# Shaping an antibody against a helical face of CheA

An aspartate, flanked along its helix by other acidic residues, marked the binding site on the chemotaxis protein CheA from Desulfovibrio. The binder was an antibody Fv with heavy and light variable domains.

Target sequence: MQGNDEVRSLFEEESRERLAAIERGLLDLEKHGADADQAMIHGIFREAHSVKAGANLLGLKSIESLAHKLENVLEMIRRGELTPTGRIVSILLEGLDALQDLLEDLDGSESRDISRPLERLARVESLRR

Starting design: VH: QVQLVQSGAEVKKPGSSVKVSCKASGGSIYFREISWVRQAPGQGLEWMGSIKHAIGLINYAQKFQGRVTITADESTSTAYMELSSLRSEDTAVYYCARLPRSGNGHWGQGTLVTVSS VL: DIQMTQSPSSVSASVGDRVTITCRASQGIDLRLNWYQQKPGKAPKLLIYAADELESGVPSRFSGSGSGTDFTLTISSLQPEDFATYYCQQYGYGWTFGQGTKVEIK

Backbone model:
């Protein structure tokens, strides 16, 4: 895809920072669990949402799908519907690792196998309580 | 995919410093945690510290606090570990290693540092 | 600081034997535990990550189990290439390695 070189470059730059912010927040969430700062949780939810939206705009389906799953789980935590146990945060960090891999090679991102992190996040999503 | 290639062996005098490099090939170090681990002859593995470049986080093992400096250069995809005030007990093989939180754990080949008069 | 205690410190075993190595953390680490194999003169090689996840390319005779403070590495049928030193490693509080378990030919 040639056309949106400036938009793609901006997405890459912004998403590097957004994924770094999500990682800082997830590590903090891992440390504090249910006592984590709600403003921090809202912040990393918004970062995941922005990555999803940018990926959608650029037709990057694999990135969009992973960001969407992260967004959904973070929303459940934000609403108090899911307690962020160490296991749940570990699954979120695995999904983040996959997103970071995709972002480092956008041209190859649509062909990379991301089924494992997607399945694990979907199982967490199904816990809605 | 990613390989970690370290700088060559060094012979150092007590009181001096050593700086070991660890270059990632086939990928970036921006998002990855890179740790430094050493192994003295006949001994186990000892963690020295780590860097997570993307989030600006550097952690040092308490034993090495004040003597070790860990840095990274994203433009060359290279991490560095510098150990100062060397003693003979610092003779060891020094490894860089990537955290295998989601698999794909990779270790550099190791760098022998010998501290002797 | 978190301590990791491996047992036994060494095992003398024959090809075909089942070998079990245990690792205990001084405080809870959930699933944040890895197992490594190391042969003389070589860097450690990852076998198991996240307590029970088999690394790509590692034979299925290796398995990990446990959570919290008590973890186990099992080699279901020891092969000649499995004679090595094995380390557990936690990553919840910096990194800490167990002292190692040497698996030797009987």
């Amino acid at each position: 895809m040639q056309g949106n070189d400036e938009v793609r470059s901006l997405f890459e730059e912004e998403s590097r920072e957004r994924l770094a912010a999500i990682e800082r927040g997830l590590l903090d969430l891992e440390k504090h669990g249910a006592d984590a700062d709600q403003a921090m949780i809202h912040g990393i939810f918004r970062e995941a949402h922005s990555v999803k939206a940018g990926a959608n705009l650029l037709g990057l389906k694999s990135i969009e799908s992973l960001a969407h799953k992260l967004e959904n789980v973070l929303e459940m935590i934000r609403r108090g519907e899911l307690t962020p146990t160490g296991r749940i945060v570990s699954i979120l960090l695995e999904g983040l690792d996959a997103l970071q891999d995709l972002l480092e090679d956008l041209d190859g991102s649509e062909s990379r196998d991301i089924s494992r992190p997607l399945e694990r996040l979907a199982r967490v999503e199904s816990l809605r309580r | 995919q990613v390989q970690l290639v370290q700088s060559g062996a060094e012979v150092k005098k007590p009181g001096s410093s050593v700086k070991v490099s660890c270059k990632a090939s086939g990928g970036s170090i921006y998002f990855r945690e890179i740790s430094w681990v050493r192994q003295a002859p006949g001994q186990g593995l000892e963690w020295m510290g780590s860097i997570k470049h993307a989030i600006g986080l550097i952690n040092y093992a308490q034993k090495f606090q004040g003597r070790v400096t860990i840095t990274a250069d994203e433009s060359t995809s290279t991490a560095y570990m510098e150990l100062s005030s060397l003693r003979s007990e610092d003779t060891a093989v020094y490894y860089c290693a990537r955290l295998p939180r989601s698999g794909n754990g990779h270790w550099g080949q190791g760098t022998l540092v010998t501290v002797s008069s | 600081d978190i301590q990791m205690t491996q047992s036994p410190s060494s095992v003398s075993a024959s090809v075909g034997d089942r070998v079990t190595i245990t690792c205990r953390a001084s405080q809870g680490i959930d699933l944040r535990l890895n197992w490594y194999q190391q042969k003389p003169g070589k860097a450690p090689k990852l076998l198991i990550y996240a307590a029970d996840e088999l690394e790509s390319g590692v034979p299925s005779r290796f398995s990990g189990s446990g959570s919290g403070t008590d973890f186990t590495l099992t080699i279901s049928s020891l092969q000649p290439e499995d004679f090595a030193t094995y380390y557990c490693q936690q990553y919840g509080y910096g990194w800490t390695f167990g002292q190692g378990t040497k698996v030797e030919i009987k």

That aspartate was Asp97. Numbering here is sequential along each chain, not an antibody scheme; binder residues are labelled heavy or light, and unlabelled residues belong to the target. All structures and binding effects were computed predictions, not experimental observations. Each round mutated the working design, meaning the best design so far.

## Round 1

The predicted effect of heavy Ile55 to Val, light Arg32 to Gly and light Tyr49 to Leu on binding was strongly negative. In CDR-H2, the shorter valine still touched Glu23 and Arg24 but no longer reached Ala20. In CDR-L1, glycine gave up the salt bridge to Glu30. Heavy Arg101 also lost its bridges to Glu23 and Asp97, suggesting a disturbance beyond the mutated sites. The starting design stayed.

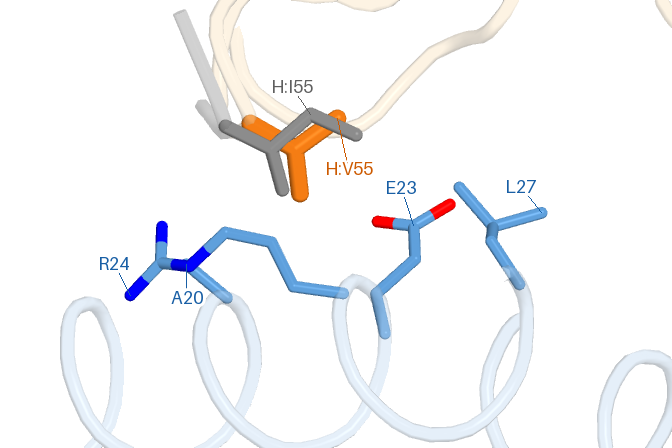
Heavy Ile55 to Val, with the old side chain gray, the new one orange and target Ala20, Glu23 and Arg24 blue. The close-ups each come from a single predicted structure, whose polar contacts are dashed; the text goes by what most predictions agree on, which may be fewer bonds.

## Round 2

Modelled affinity after heavy Ser28 to Phe, heavy Tyr30 to Phe and heavy Ser102 to Leu stood below that of the working design. Lacking a hydroxyl, heavy Phe30 in CDR-H1 lost the hydrogen bond to Glu17. Heavy Leu102 in CDR-H3 lay against Glu94, Asp97 and Ala98 but lost serine's bond to Asp97. Added packing, including heavy Phe28 against Glu104, apparently did not repay these polar losses.

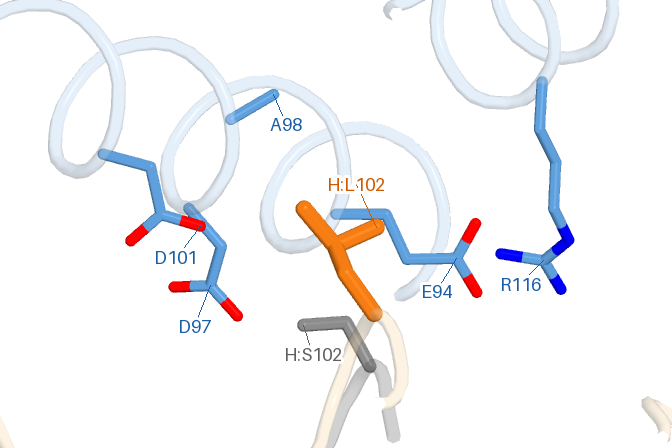
Heavy Ser102 to Leu beside target Glu94, Asp97 and Ala98.

## Round 3

The variant with heavy Lys52 to Trp, heavy Arg101 to Lys and heavy Ser102 to Tyr was expected to bind far less avidly than the working design. Heavy Arg101 had bridged Glu23 and Asp97, and heavy Ser102 had hydrogen-bonded to Asp97. The variant could not be placed reliably on the target, so no new contacts were available to explain the result.

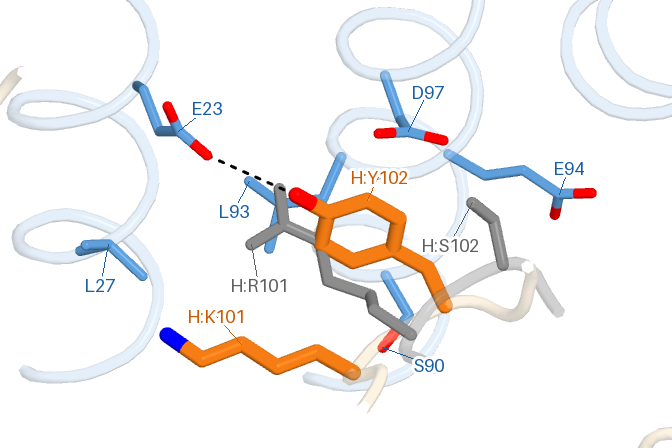
Heavy Arg101 to Lys and heavy Ser102 to Tyr, with target Glu23, Leu93 and Asp97.

## Round 4

Heavy Tyr30 to Pro, heavy Ile55 to Trp and light Asp30 to Ala were together predicted to be strongly affinity-reducing. Tryptophan kept isoleucine's packing and added a hydrogen bond to the Ala20 backbone, while alanine settled against Gly86. Proline, however, gave up tyrosine's contacts with Arg16 and Glu17, and neighbouring heavy Phe31 left Glu104. Disruption of CDR-H1 may have outweighed the gains.

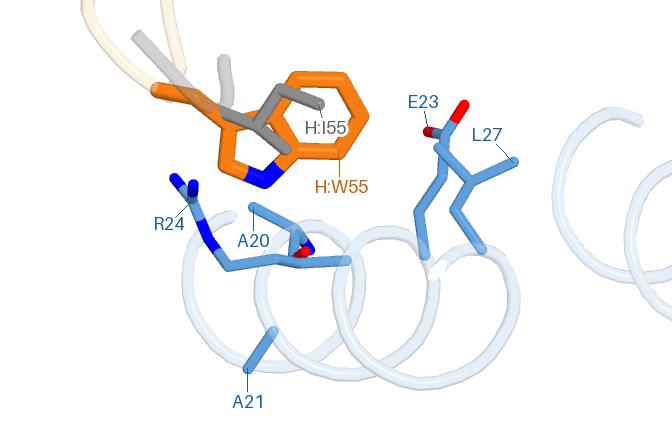
Heavy Ile55 to Trp beside target Ala20, Glu23 and Arg24.

## Round 5

Judged against the working design, heavy Tyr30 to Trp, heavy Lys52 to Met and heavy Ala54 to Tyr conferred diminished predicted binding. Heavy Tyr54 reached further than alanine, resting on Ala20 and hydrogen-bonding to Glu23. Heavy Trp30 stayed against Arg16 but lost the Glu17 bond, and methionine removed a positive charge near Glu23. Either loss could have contributed.

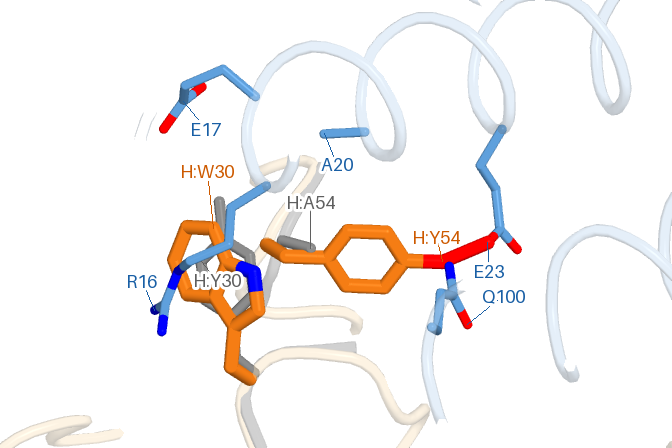
Heavy Ala54 to Tyr and heavy Tyr30 to Trp, with target Arg16, Glu17, Ala20 and Glu23.

## Round 6

The computed effect of heavy Tyr30 to Phe, heavy Phe31 to Glu and light Tyr49 to Gly on binding was strongly negative. Heavy Phe31 had nestled among Arg16, Leu19, Gln100, Leu103 and Glu104. Glutamate held only Arg16, forming a salt bridge while framework heavy Glu74 lost its own to that residue. A carboxylate probably suited this leucine-containing patch poorly, although the other mutated positions also lost touch with the target.

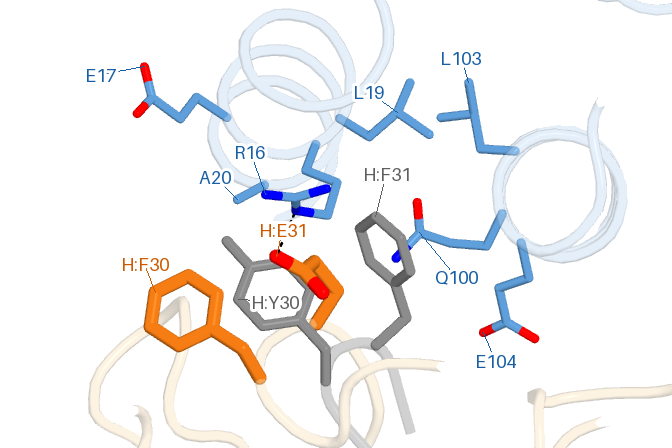
Heavy Phe31 to Glu and heavy Tyr30 to Phe, with target Arg16, Glu17, Leu19 and Leu103.

## Round 7

Predicted affinity after heavy Arg32 to Leu, light Leu31 to Ile and light Glu53 to Ile stood about level with that of the working design, which was retained. Heavy Leu32 lost arginine's links to Gln100 and Asp101. In CDR-L2, light Ile53 traded salt bridges with Arg116 and Arg120 for packing against Arg120, while light Ile31 newly met Gly86 and Arg87. Either the bridges contributed little or the packing compensated.

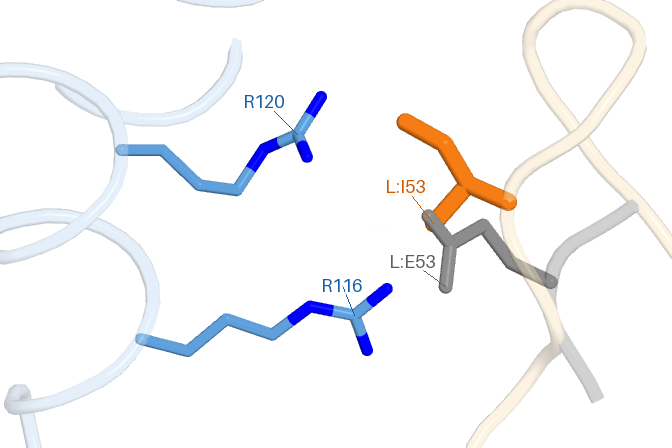
Light Glu53 to Ile beside target Arg116 and Arg120.

## Round 8

The variant with heavy Tyr30 to Val, heavy Phe31 to Ala and heavy Arg32 to Pro was expected to bind much less avidly than the working design. These consecutive CDR-H1 side chains had engaged both the Arg16 and Gln100 regions. Stripping them plausibly removed an anchor, but the modelled complex was too uncertain to confirm this.

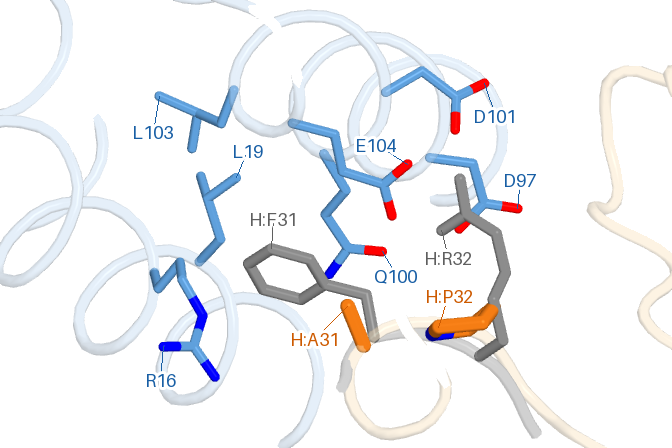
Heavy Phe31 to Ala and heavy Arg32 to Pro, with target Leu19, Gln100 and Asp101.

## Round 9

Heavy Phe31 to Leu, heavy Arg32 to Leu and heavy Arg101 to Pro were jointly modelled as affinity-reducing. Heavy Leu31 preserved phenylalanine's packing, and heavy Leu32 shifted to Glu104 as heavy Arg98 took over the Asp101 bridge. Proline rested on Glu94 but could not replace the bridges to Glu23 and Asp97, probably the main cost.

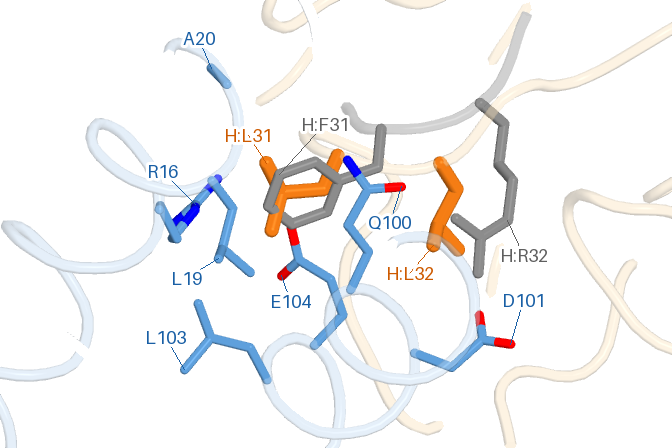
Heavy Phe31 to Leu and heavy Arg32 to Leu, with target Leu19, Gln100 and Glu104.

## Round 10

Judged against the working design, heavy Arg32 to Tyr, heavy Ala54 to Ser and light Asp52 to Glu conferred improved predicted binding, and all were carried forward. The mutated residues' contacts did not explain this: tyrosine and glutamate made none that persisted, and serine only grazed the target. The benefit may have been indirect, since heavy Arg98 assumed the Asp101 bridge, heavy Arg101 met Glu94 and light Asp30 settled against Gly86.

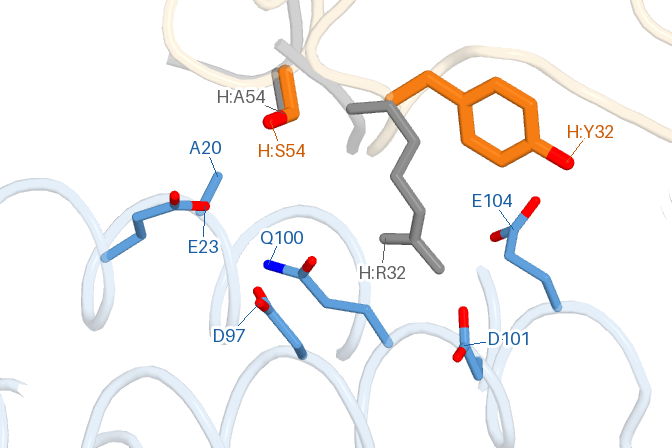
Heavy Arg32 to Tyr and heavy Ala54 to Ser, with target Ala20, Glu23, Gln100 and Asp101.

## Round 11

The predicted effect of heavy Phe31 to Leu, heavy His53 to Leu and heavy Arg101 to Lys was negative relative to the new working design. Lysine kept the Glu23 bridge but lost the Asp97 bridge and Leu93 packing, suggesting that its compact amine could not span the acids as arginine's broad guanidinium had. Heavy Leu31 also retreated to Arg16 and Gln100, while heavy position 53 remained out of steady contact.

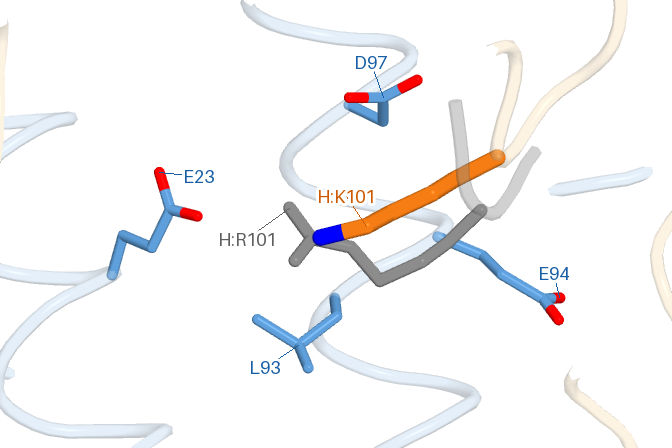
Heavy Arg101 to Lys beside target Glu23, Leu93 and Asp97.

## Round 12

Computed affinity after heavy Ser28 to Arg, heavy Ser54 to Leu and heavy Ile55 to Asn stood far below that of the working design. Heavy Arg28 engaged Glu104 but brought positive charge close to Arg16, which lost its bridge to heavy Glu74. Asparagine exchanged isoleucine's packing for a hydrogen bond to Glu23. Repulsion and lost nonpolar contact probably outweighed the new packing of heavy Leu54 against Arg16 and Ala20.

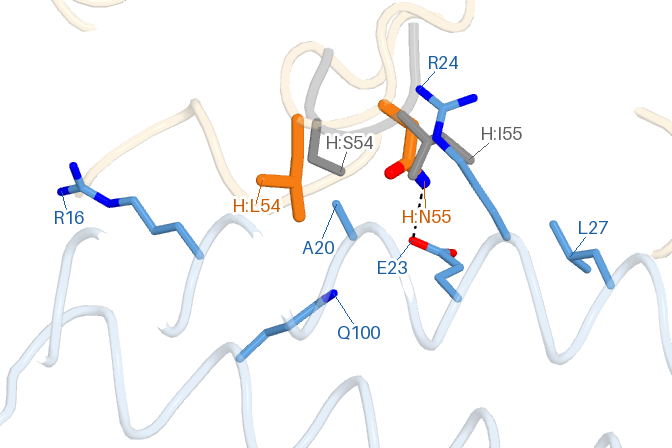
Heavy Ile55 to Asn and heavy Ser54 to Leu, with target Arg16, Ala20, Glu23 and Arg24.

## Round 13

The variant with heavy Phe31 to Leu, heavy Lys52 to His and light Glu53 to Ile was expected to bind more avidly than the working design, and replaced it. Leucine left Leu103 and Glu104 but kept Arg16, Leu19 and Gln100, adding Ala20 and a backbone hydrogen bond to Gln100. Nearby, heavy Tyr30 regained its Glu17 bond and the heavy Ser28 backbone bonded to Glu104. Histidine still lay against Glu23, and isoleucine against Arg116 and Arg120, both without their predecessors' salt bridges. A better-seated CDR-H1 may have helped, though no mutation was tested alone.

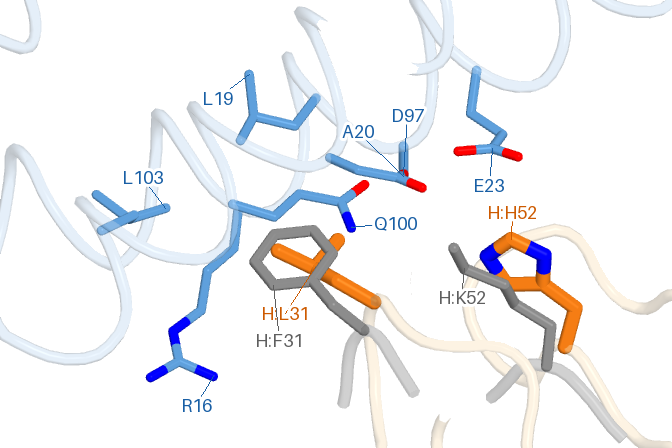
Heavy Phe31 to Leu and heavy Lys52 to His, with target Leu19, Ala20, Glu23 and Gln100.

## Round 14

Heavy His52 to Lys, heavy Arg101 to Lys and light Leu31 to Ile were together predicted to be strongly affinity-reducing. Heavy Lys52 recovered its Glu23 bridge, but heavy Lys101 bridged neither Glu23 nor Asp97. Light Ile31 loosened from Arg87, and heavy Leu31 lost Leu19, Ala20 and its backbone bond to Gln100. Conserving charge at heavy position 101 again seemed insufficient.

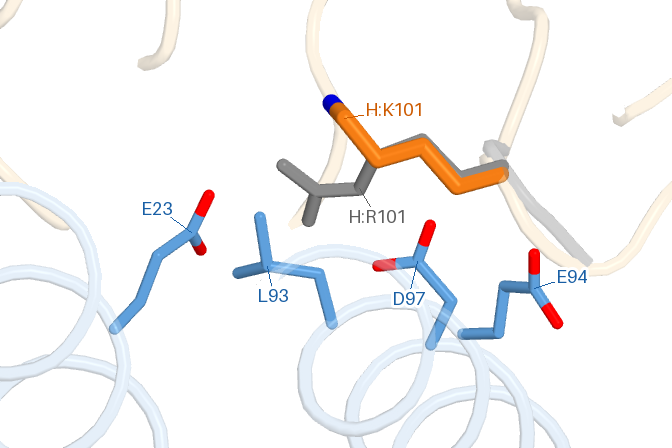
Heavy Arg101 to Lys, with target Glu23, Leu93, Glu94 and Asp97.

## What the predictions favored

The round 13 design was best overall, with a confidently modelled interface and better predicted binding than the start. It carried heavy Phe31 to Leu, heavy Arg32 to Tyr, heavy Lys52 to His, heavy Ala54 to Ser, light Asp52 to Glu and light Glu53 to Ile. In this complex, heavy Tyr32 hydrogen-bonded to Asp101 and light Glu52 bridged to Arg120, contacts absent when they were introduced.

Final design: VH: QVQLVQSGAEVKKPGSSVKVSCKASGGSIYLYEISWVRQAPGQGLEWMGSIHHSIGLINYAQKFQGRVTITADESTSTAYMELSSLRSEDTAVYYCARLPRSGNGHWGQGTLVTVSS VL: DIQMTQSPSSVSASVGDRVTITCRASQGIDLRLNWYQQKPGKAPKLLIYAAEILESGVPSRFSGSGSGTDFTLTISSLQPEDFATYYCQQYGYGWTFGQGTKVEIK

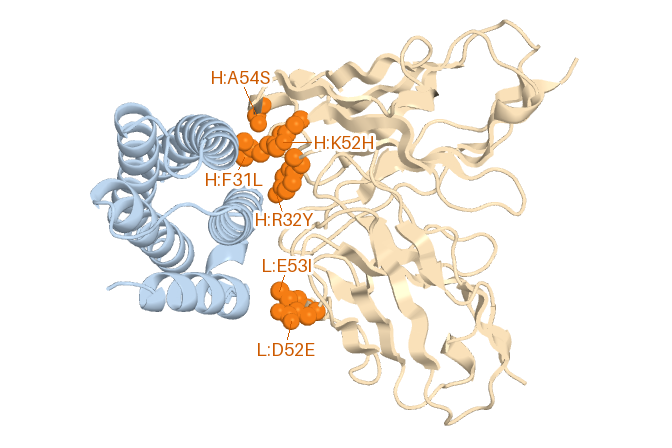
The final complex, with the target pale blue, the binder pale orange and side chains differing from the start as orange spheres.

Because mutations came in groups, each preference remained an inference. The predictions favored arginine at heavy 101, spanning Glu23 and Asp97; tyrosine at heavy 30, offering a hydroxyl to Glu17; and isoleucine at heavy 55, lying against Glu23 and Arg24. Every variant that replaced any of these fared worse. Heavy 31 suited a substantial hydrophobic side chain, leucine or phenylalanine, against Leu19. Thinner evidence supported serine at heavy 102 beside Asp97 and arginine at light 32 opposite Glu30, whereas heavy 32, heavy 52 and light 53 could do without charge.

The predictions argued against lysine or proline at heavy 101, proline in CDR-H1, a tiny or acidic residue at heavy 31, and added positive charge beside Arg16.